Biochemist: This site on the Tox-MPTase3 domain-containing protein mixes greasy side chains with acidic and basic ones along one helix. How does a minibinder cover the former without stranding the latter?

The target: MRMSFVDQALFRKFRTYVKDDMPEVAKVGKIRRAFQRYGQLDRASLERALRWGEQPTIDVTPLSGSYGEFVPTPGNNVIKIDTDLVRKFEAGTDLVKTRSGAKVHLAGVTILHEMIHWADNIDGTDYPGEEGEKFERMVYGKVLHL

The starting 88-residue binder: LLDEFRFRLKQFFYRNVDNDFRELFDLFLRELDGDPFFRDKLREIGFDEDDLRRFQRLFNSAGDDDDEEEAFVRFIAFLLNRARRRQQ

Co-folded model of the target and the binder:
Amino acid sequence: MRMSFVDQALFRKFRTYVKDDMPEVAKVGKIRRAFQRYGQLDRASLERALRWGEQPTIDVTPLSGSYGEFVPTPGNNVIKIDTDLVRKFEAGTDLVKTRSGAKVHLAGVTILHEMIHWADNIDGTDYPGEEGEKFERMVYGKVLHL
Amino acid sequence: LLDEFRFRLKQFFYRNVDNDFRELFDLFLRELDGDPFFRDKLREIGFDEDDLRRFQRLFNSAGDDDDEEEAFVRFIAFLLNRARRRQQ
Repeated sequence: MRMSFVDQALFRKFRTYVKDDMPEVAKVGKIRRAFQRYGQLDRASLERALRWGEQPTIDVTPLSGSYGEFVPTPGNNVIKIDTDLVRKFEAGTDLVKTRSGAKVHLAGVTILHEMIHWADNIDGTDYPGEEGEKFERMVYGKVLHL
Repeated sequence: LLDEFRFRLKQFFYRNVDNDFRELFDLFLRELDGDPFFRDKLREIGFDEDDLRRFQRLFNSAGDDDDEEEAFVRFIAFLLNRARRRQQ
């Protein structure tokens, strides 16, 4: 994963989370299986995508009515995450409960949700579907929100 | 809100995402000097040659890619923070 120098300068805690913590999600078997099923992304490709310096790029930008966005145009490697959600992450106020009651960062959940769409778009096929929501239901037991 | 300065800095990054950080730094210095918007903005925020030399030394003293990235991030943070102060 990459971030612009602007976003790295503005969101220091979020940058550390994306760089150091996000790669660890590839160790979770359920997350790997969900990426294989809903993103058609194998383990090696998931590990590479989560490595700092690799695509996709995380763009922190204002969004209307969503936590994240991926526009499925050919060759697009930019995942948008809502600025207000990232500000909540910086403040420690983006924690939500899974179905089992575990606390997770919604900013991290949103990145993985949009990565499903990014991974599905790698071959240039746009399939407008609920695959990100299916991912969240498989991994977290429900679709997460604040 | 993302202002025009933040927007243009991001656009520079996305145009040059595949360059190594040393090439990116040299290209950035050329952009700051060559683009009328950036020249006017740097003048407005009081960015001078002493500021430039400070960041060149920081960047040139970097020992690896992580140190180069951090030096660049600190340079951007400095520009954005000074721009924010002048806007107030």

Structural biologist: Binder helices 1, 2 and 5 surround target Phe5 and Val6, with salt bridges on either side. All the structures and binding effects we discuss are computed, not measured.

Biochemist: Does editing binder Asn81 to Glu enhance binding?

Structural biologist: Yes, it is predicted to, and this becomes the parent sequence, the basis for further edits. Neither side chain at this helix 5 position keeps contact with the target. Binder Glu70 gains a salt bridge to target Arg15, so any benefit seems indirect.

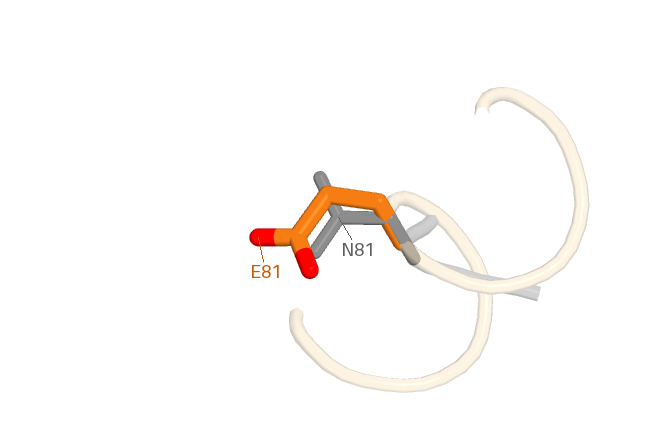
Asn81 to Glu, with no target residue close enough to draw; close-ups show old side chains gray, new ones orange and target residues blue. Dashes in these pictures mark polar contacts in a single prediction; a bond that most other predictions lack is treated as absent in the text.

Biochemist: What's Val73 to Asp likely to do?

Structural biologist: Likely diminish binding severely. From helix 5, valine rests against target Phe5, Gln8 and Ala9. Aspartate yields no reliable docking, probably because burying its charge there is costly.

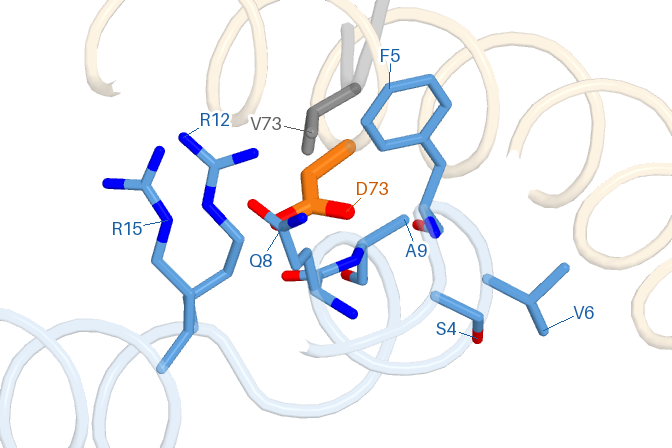
Val73 to Asp, overlaid on the parent's pose, near target Phe5, Gln8 and Ala9.

Biochemist: Is binding better after Ile76 to Val, or not?

Structural biologist: Not. It's predicted to be worse. This helix 5 residue still meets target Phe5 and Val6, adding Ala9, while binder Tyr14 reaches target Thr57. Despite those additions, the shorter side chain may fill the space less well.

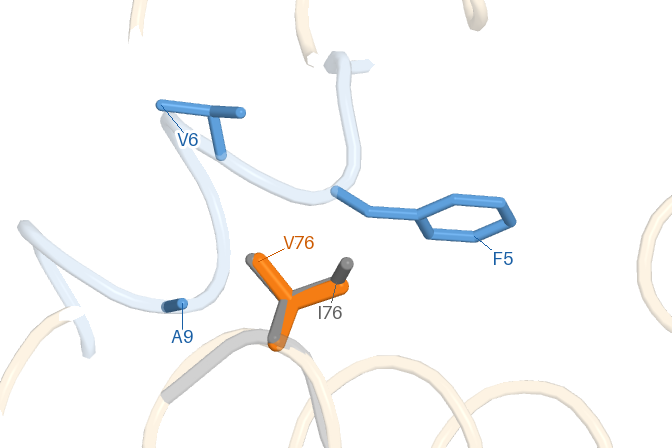
Ile76 to Val, with target Phe5, Val6 and Ala9.

Biochemist: My budget only covers improvements. Does Glu69 to Met qualify?

Structural biologist: It doesn't; predicted binding drops sharply. This helix 5 glutamate lies against target Phe5 and Trp52, hydrogen-bonds to Gln8 and Trp52, and pairs with Arg15. Methionine offers length without the carboxylate, and no convincing complex emerges.

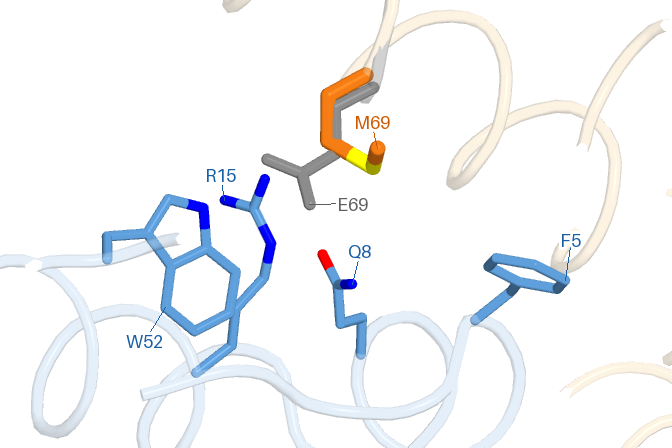
Glu69 to Met, with target Phe5, Gln8, Arg15 and Trp52.

Biochemist: What consequence does Glu69 to Ser have?

Structural biologist: Computed binding becomes much weaker, again without a dependable pose. Serine is polar but short and uncharged. Together with methionine, it suggests this position needs both reach and a carboxylate.

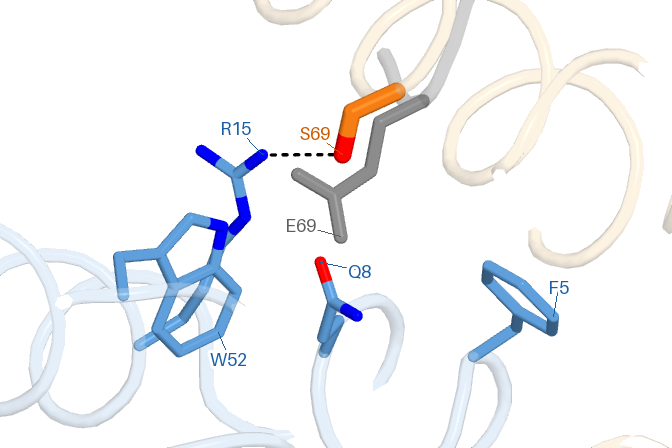
Glu69 to Ser, with target Phe5, Gln8, Arg15 and Trp52.

Biochemist: If we combine Phe13 to Tyr with Phe72 to Tyr, does the binder hold on differently?

Structural biologist: Yes, it loses hold in the prediction. On helix 1, Tyr13 keeps its packing against target Met3, Ser4 and Phe5 and adds a hydrogen bond to Met3's backbone. On helix 5, Tyr72 still meets Phe5. Its hydroxyl might suit those greasy surroundings poorly, but this step cannot separate the edits.

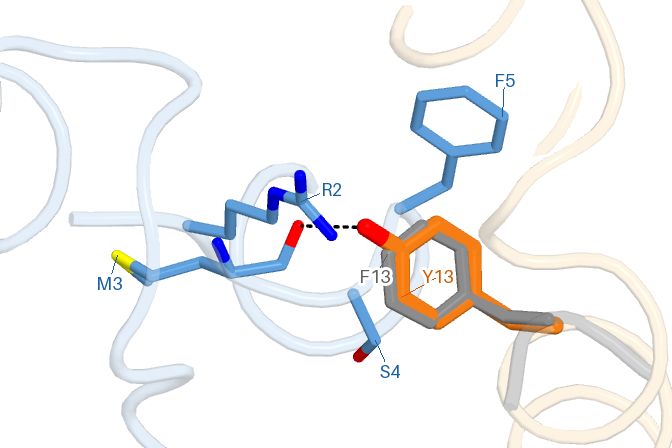
Phe13 to Tyr, with target Met3, Ser4 and Phe5.

Biochemist: Does Leu80 to Phe enhance binding?

Structural biologist: No, it greatly reduces predicted binding. Leucine on helix 5 touches target Leu10; phenylalanine also reaches Val6, and binder Tyr14 picks up target Thr57. The added contacts don't explain the loss, though the ring may be too bulky.

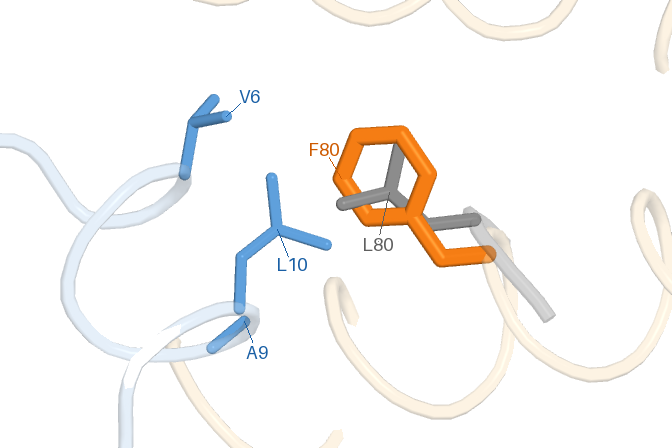
Leu80 to Phe, with target Val6, Ala9 and Leu10.

Biochemist: What are Lys10 to Phe and Asp66 to Gln likely to do together?

Structural biologist: Likely diminish binding drastically, leaving no trustworthy pose. Lys10 on helix 1 lies against target Val6, bridges Asp7 and Asp59, and hydrogen-bonds to Val60's backbone. Asp66 on helix 5 pairs with target Lys19. Both edits remove a matched charge, so either could be responsible.

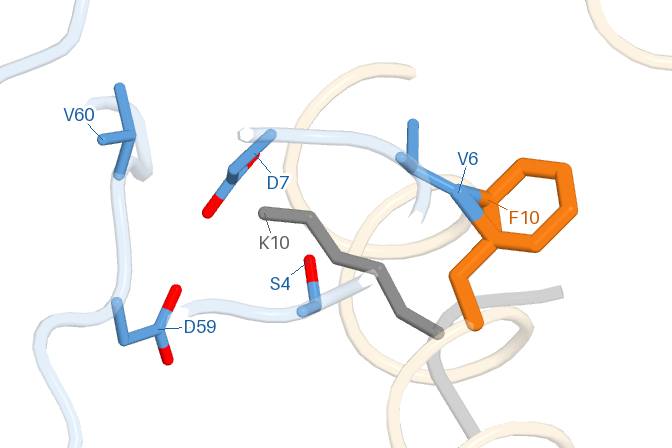
Lys10 to Phe, with target Val6, Asp7, Asp59 and Val60.

Biochemist: Is binding better after Phe13 to Tyr with Leu52 to Lys?

Structural biologist: Better, yes, by prediction; both enter the parent sequence. Tyr13 again adds its hydrogen bond to target Met3's backbone, and binder Tyr14 settles against target Thr57. Binder position 52, on helix 4, has no lasting target contact either way. Neither edit earns sole credit, but Tyr72 now looks the likelier liability in the earlier pair.

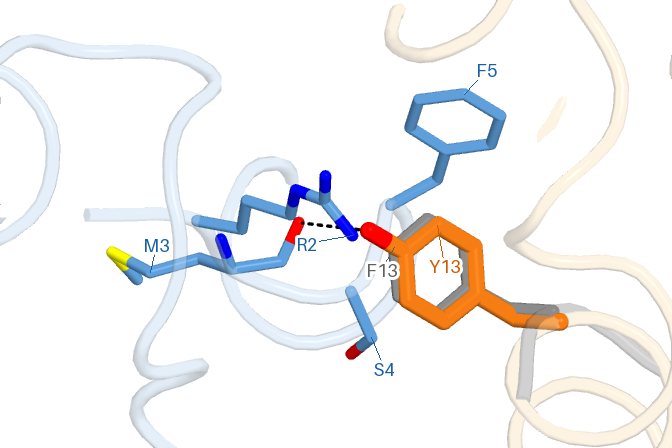
Phe13 to Tyr, with target Arg2, Met3, Ser4 and Phe5.

Biochemist: Does Val17 to Ile with Phe72 to Met qualify for my budget?

Structural biologist: It qualifies; predicted binding goes up, and the parent sequence takes both. Loop residue Val17 only grazes target Arg2, while isoleucine also brushes Gln55 and Thr57. Met72 keeps the contact with target Phe5, perhaps fitting it more flexibly. Their separate contributions are unknown.

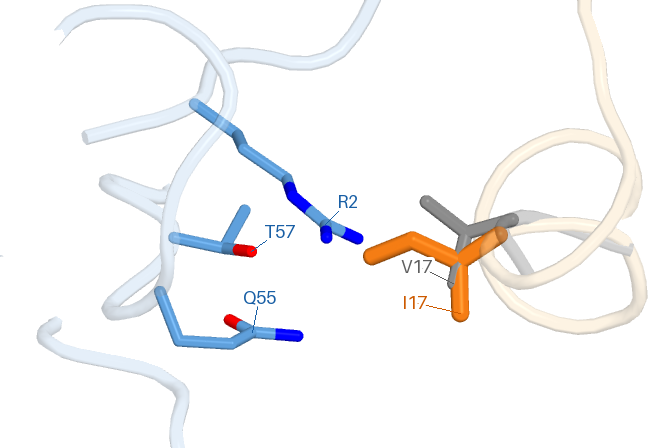
Val17 to Ile, with target Arg2, Gln55 and Thr57.

Biochemist: What consequence does Ile76 to Thr have?

Structural biologist: Modelled binding becomes weaker, although binder Glu69 gains a salt bridge to target Arg15. Like valine, threonine adds target Ala9 to Phe5 and Val6. Both are smaller than isoleucine, suggesting that nonpolar volume matters here.

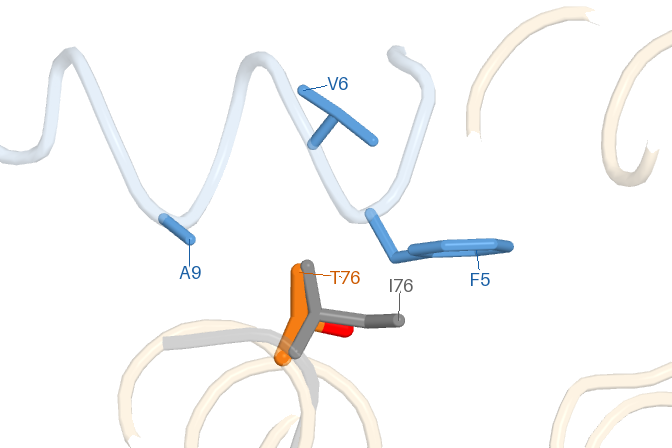
Ile76 to Thr, with target Phe5, Val6 and Ala9.

Biochemist: With Tyr14 to His, does the binder hold on differently?

Structural biologist: Not really; the prediction is about the same, so the parent sequence stands. On helix 1, tyrosine lies against target Thr57 and Asp59, hydrogen-bonding to the latter. Histidine merely skims those and Val78, while binder Ile17 closes on target Arg2. The hydrogen bond seems dispensable.

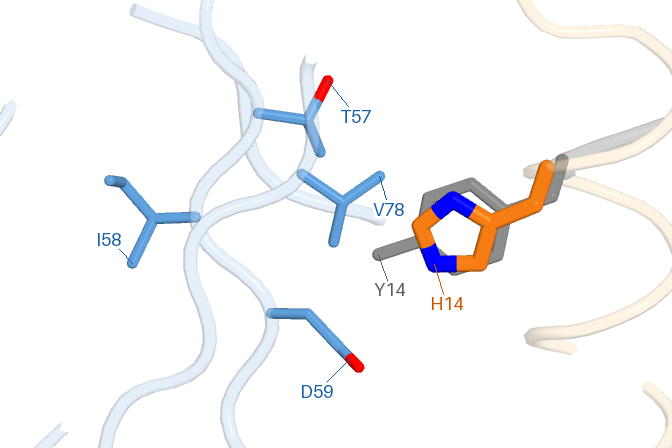
Tyr14 to His, with target Thr57, Asp59 and Val78.

Biochemist: Does Glu70 to Asn enhance binding?

Structural biologist: No, predicted binding is essentially unaltered, and glutamate stays. Its salt bridges from helix 5 to target Arg12 and Arg15 give way to a hydrogen bond with Arg15. Perhaps competing water makes those charge pairs worth little.

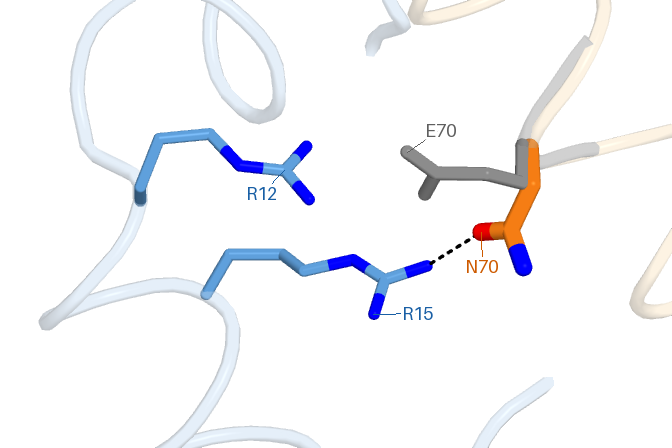
Glu70 to Asn, with target Arg12 and Arg15.

Biochemist: What are Tyr14 to Arg and Leu24 to Ile likely to do?

Structural biologist: Likely next to nothing, so neither is kept. Arg14 trades tyrosine's packing and hydrogen bond for a salt bridge to target Asp59. Ile24, on helix 2, still touches target Phe5. Binder Ile17 and Asp18 engage target Arg2, possibly offsetting lost packing.

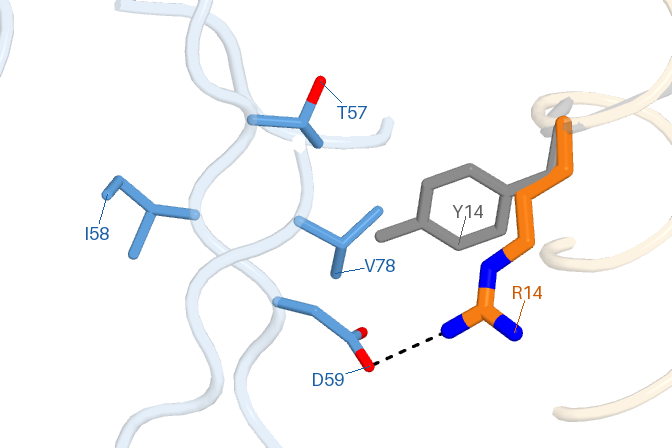
Tyr14 to Arg, with target Thr57, Asp59 and Val78.

Biochemist: Is binding better after Phe21 to Ile with Val73 to Ala?

Structural biologist: No, it's predicted to be far worse. Ile21 on helix 2 still meets target Phe5, but Ala73 scarcely reaches Phe5, Gln8, Ala9 and Arg12. Binder Ile76 gains target Ala9, while binder Glu69 loses its hold on Gln8 and its packing against Trp52. Shrinking both side chains plausibly loosens the core, though the blame can't be divided.

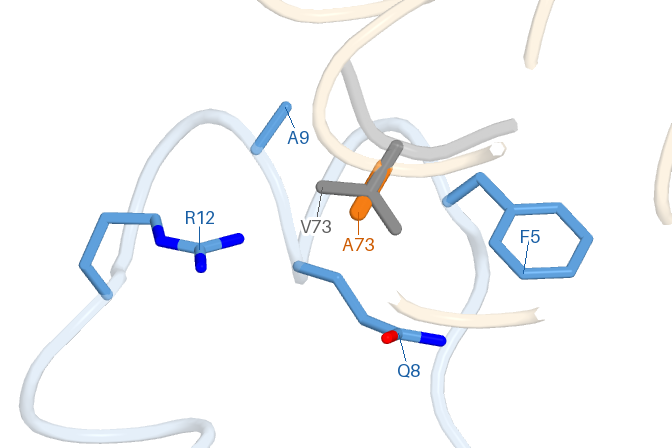
Val73 to Ala, with target Phe5, Gln8, Ala9 and Arg12.

Biochemist: Does Leu24 to Val qualify as an improvement?

Structural biologist: It doesn't; predicted binding is roughly flat, and leucine stays. Valine still touches target Phe5, as isoleucine does, so this position appears tolerant of different aliphatic shapes.

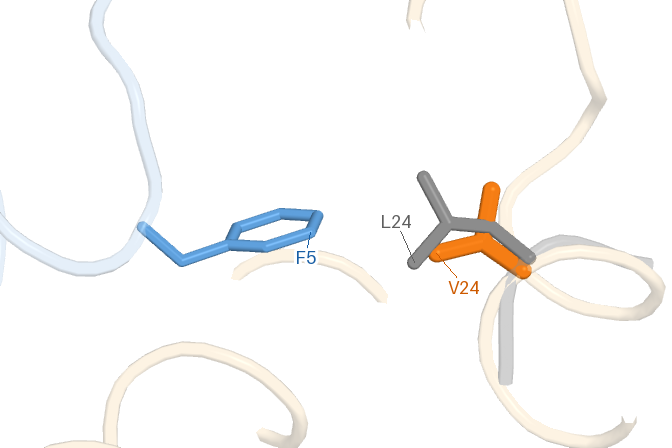
Leu24 to Val, with target Phe5.

Biochemist: What consequence does Met72 to Leu have?

Structural biologist: Hardly any for computed binding, so methionine remains. Leucine preserves the contact with target Phe5, though binder Glu69 stops packing against target Gln8. Either nonpolar chain seems adequate.

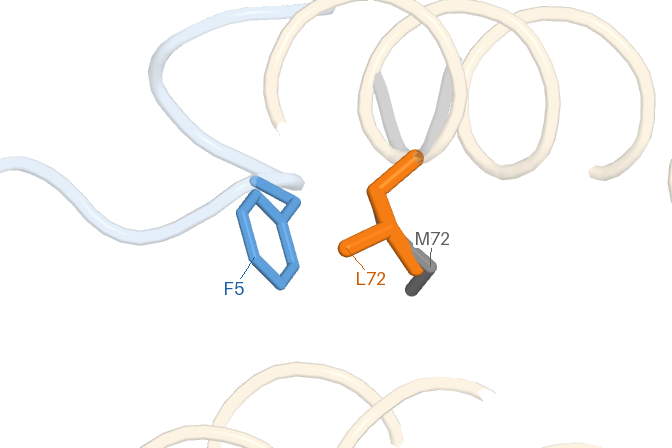
Met72 to Leu, with target Phe5.

Biochemist: With Phe28 to Leu and Ile76 to Thr, does the binder hold on differently?

Structural biologist: Yes, it is expected to lose hold. Position 28 on helix 2 makes no consistent target contact either way, and Thr76 again meets target Phe5, Val6 and Ala9. Binder Phe12 gains Phe5, but binder Leu9, Tyr13 and Phe21 lose packing against Val6, Met3 and Phe5, respectively. Thr76 is unfavorable alone, so Leu28's part is unclear.

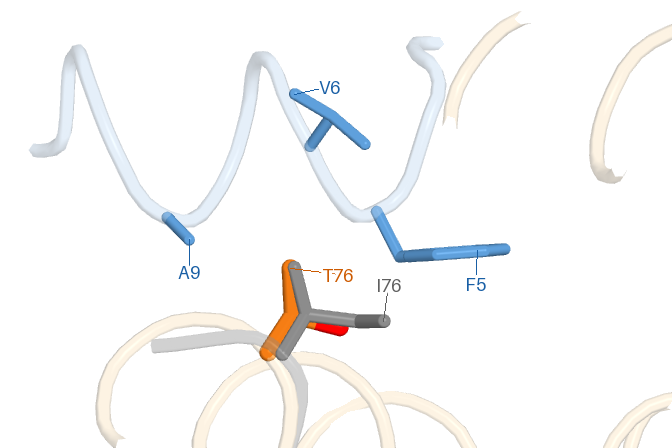
Ile76 to Thr, with target Phe5, Val6 and Ala9.

Biochemist: Does Tyr13 to Phe with Phe21 to Asp enhance binding?

Structural biologist: No, predicted binding falls steeply, with no credible docking. Phe13 gives up the hydroxyl that bonds to target Met3's backbone, and Asp21 replaces a ring against target Phe5 with a charge. Earlier designs dock with Phe13, so I suspect mainly the aspartate.

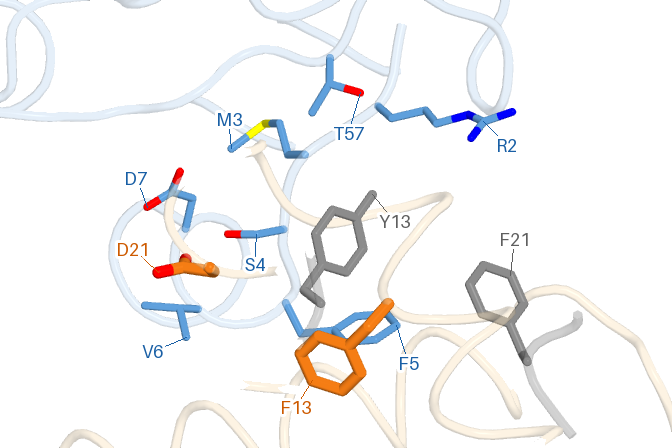
Tyr13 to Phe and Phe21 to Asp, overlaid on the parent's pose, near target Met3, Ser4 and Phe5.

Biochemist: Which design comes out best overall?

Structural biologist: The one carrying Phe13 to Tyr, Val17 to Ile, Leu52 to Lys, Phe72 to Met and Asn81 to Glu. Its interface is modelled confidently and its predicted binding far exceeds the start's, although binder Arg6 sits near the like-charged target Arg87.

Its sequence: LLDEFRFRLKQFYYRNIDNDFRELFDLFLRELDGDPFFRDKLREIGFDEDDKRRFQRLFNSAGDDDDEEEAMVRFIAFLLERARRRQQ

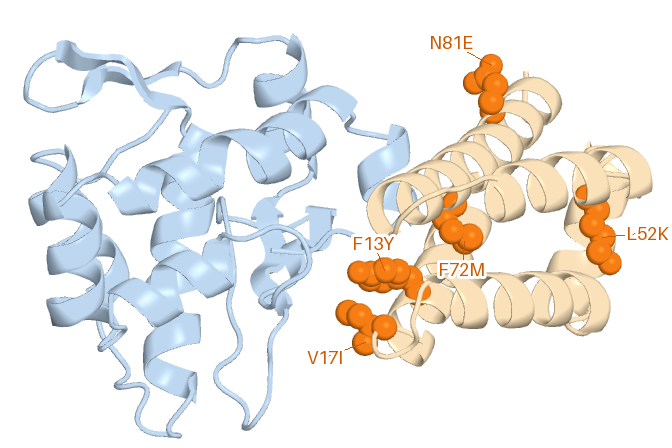
The final complex, with the target pale blue, the binder pale orange and side chains differing from the start as orange spheres.

Biochemist: So what does this target want from a binder?

Structural biologist: The predictions favor a fitted nonpolar cradle for target Phe5, Val6 and Leu10, built from binder Leu9, Phe21, Val73, Ile76 and Leu80, with some aliphatic freedom at 24 and 72. Around it, they favor Glu69 facing target Gln8 and Trp52 and, on evidence from paired edits, Tyr13 at Met3's backbone, Lys10 between Asp7 and Asp59, and Asp66 beside Lys19. Binder positions 14 and 70 tolerate other polar residues. They disfavor charge against Phe5, smaller residues at 76, a ring at 80 and losing the carboxylate at 69.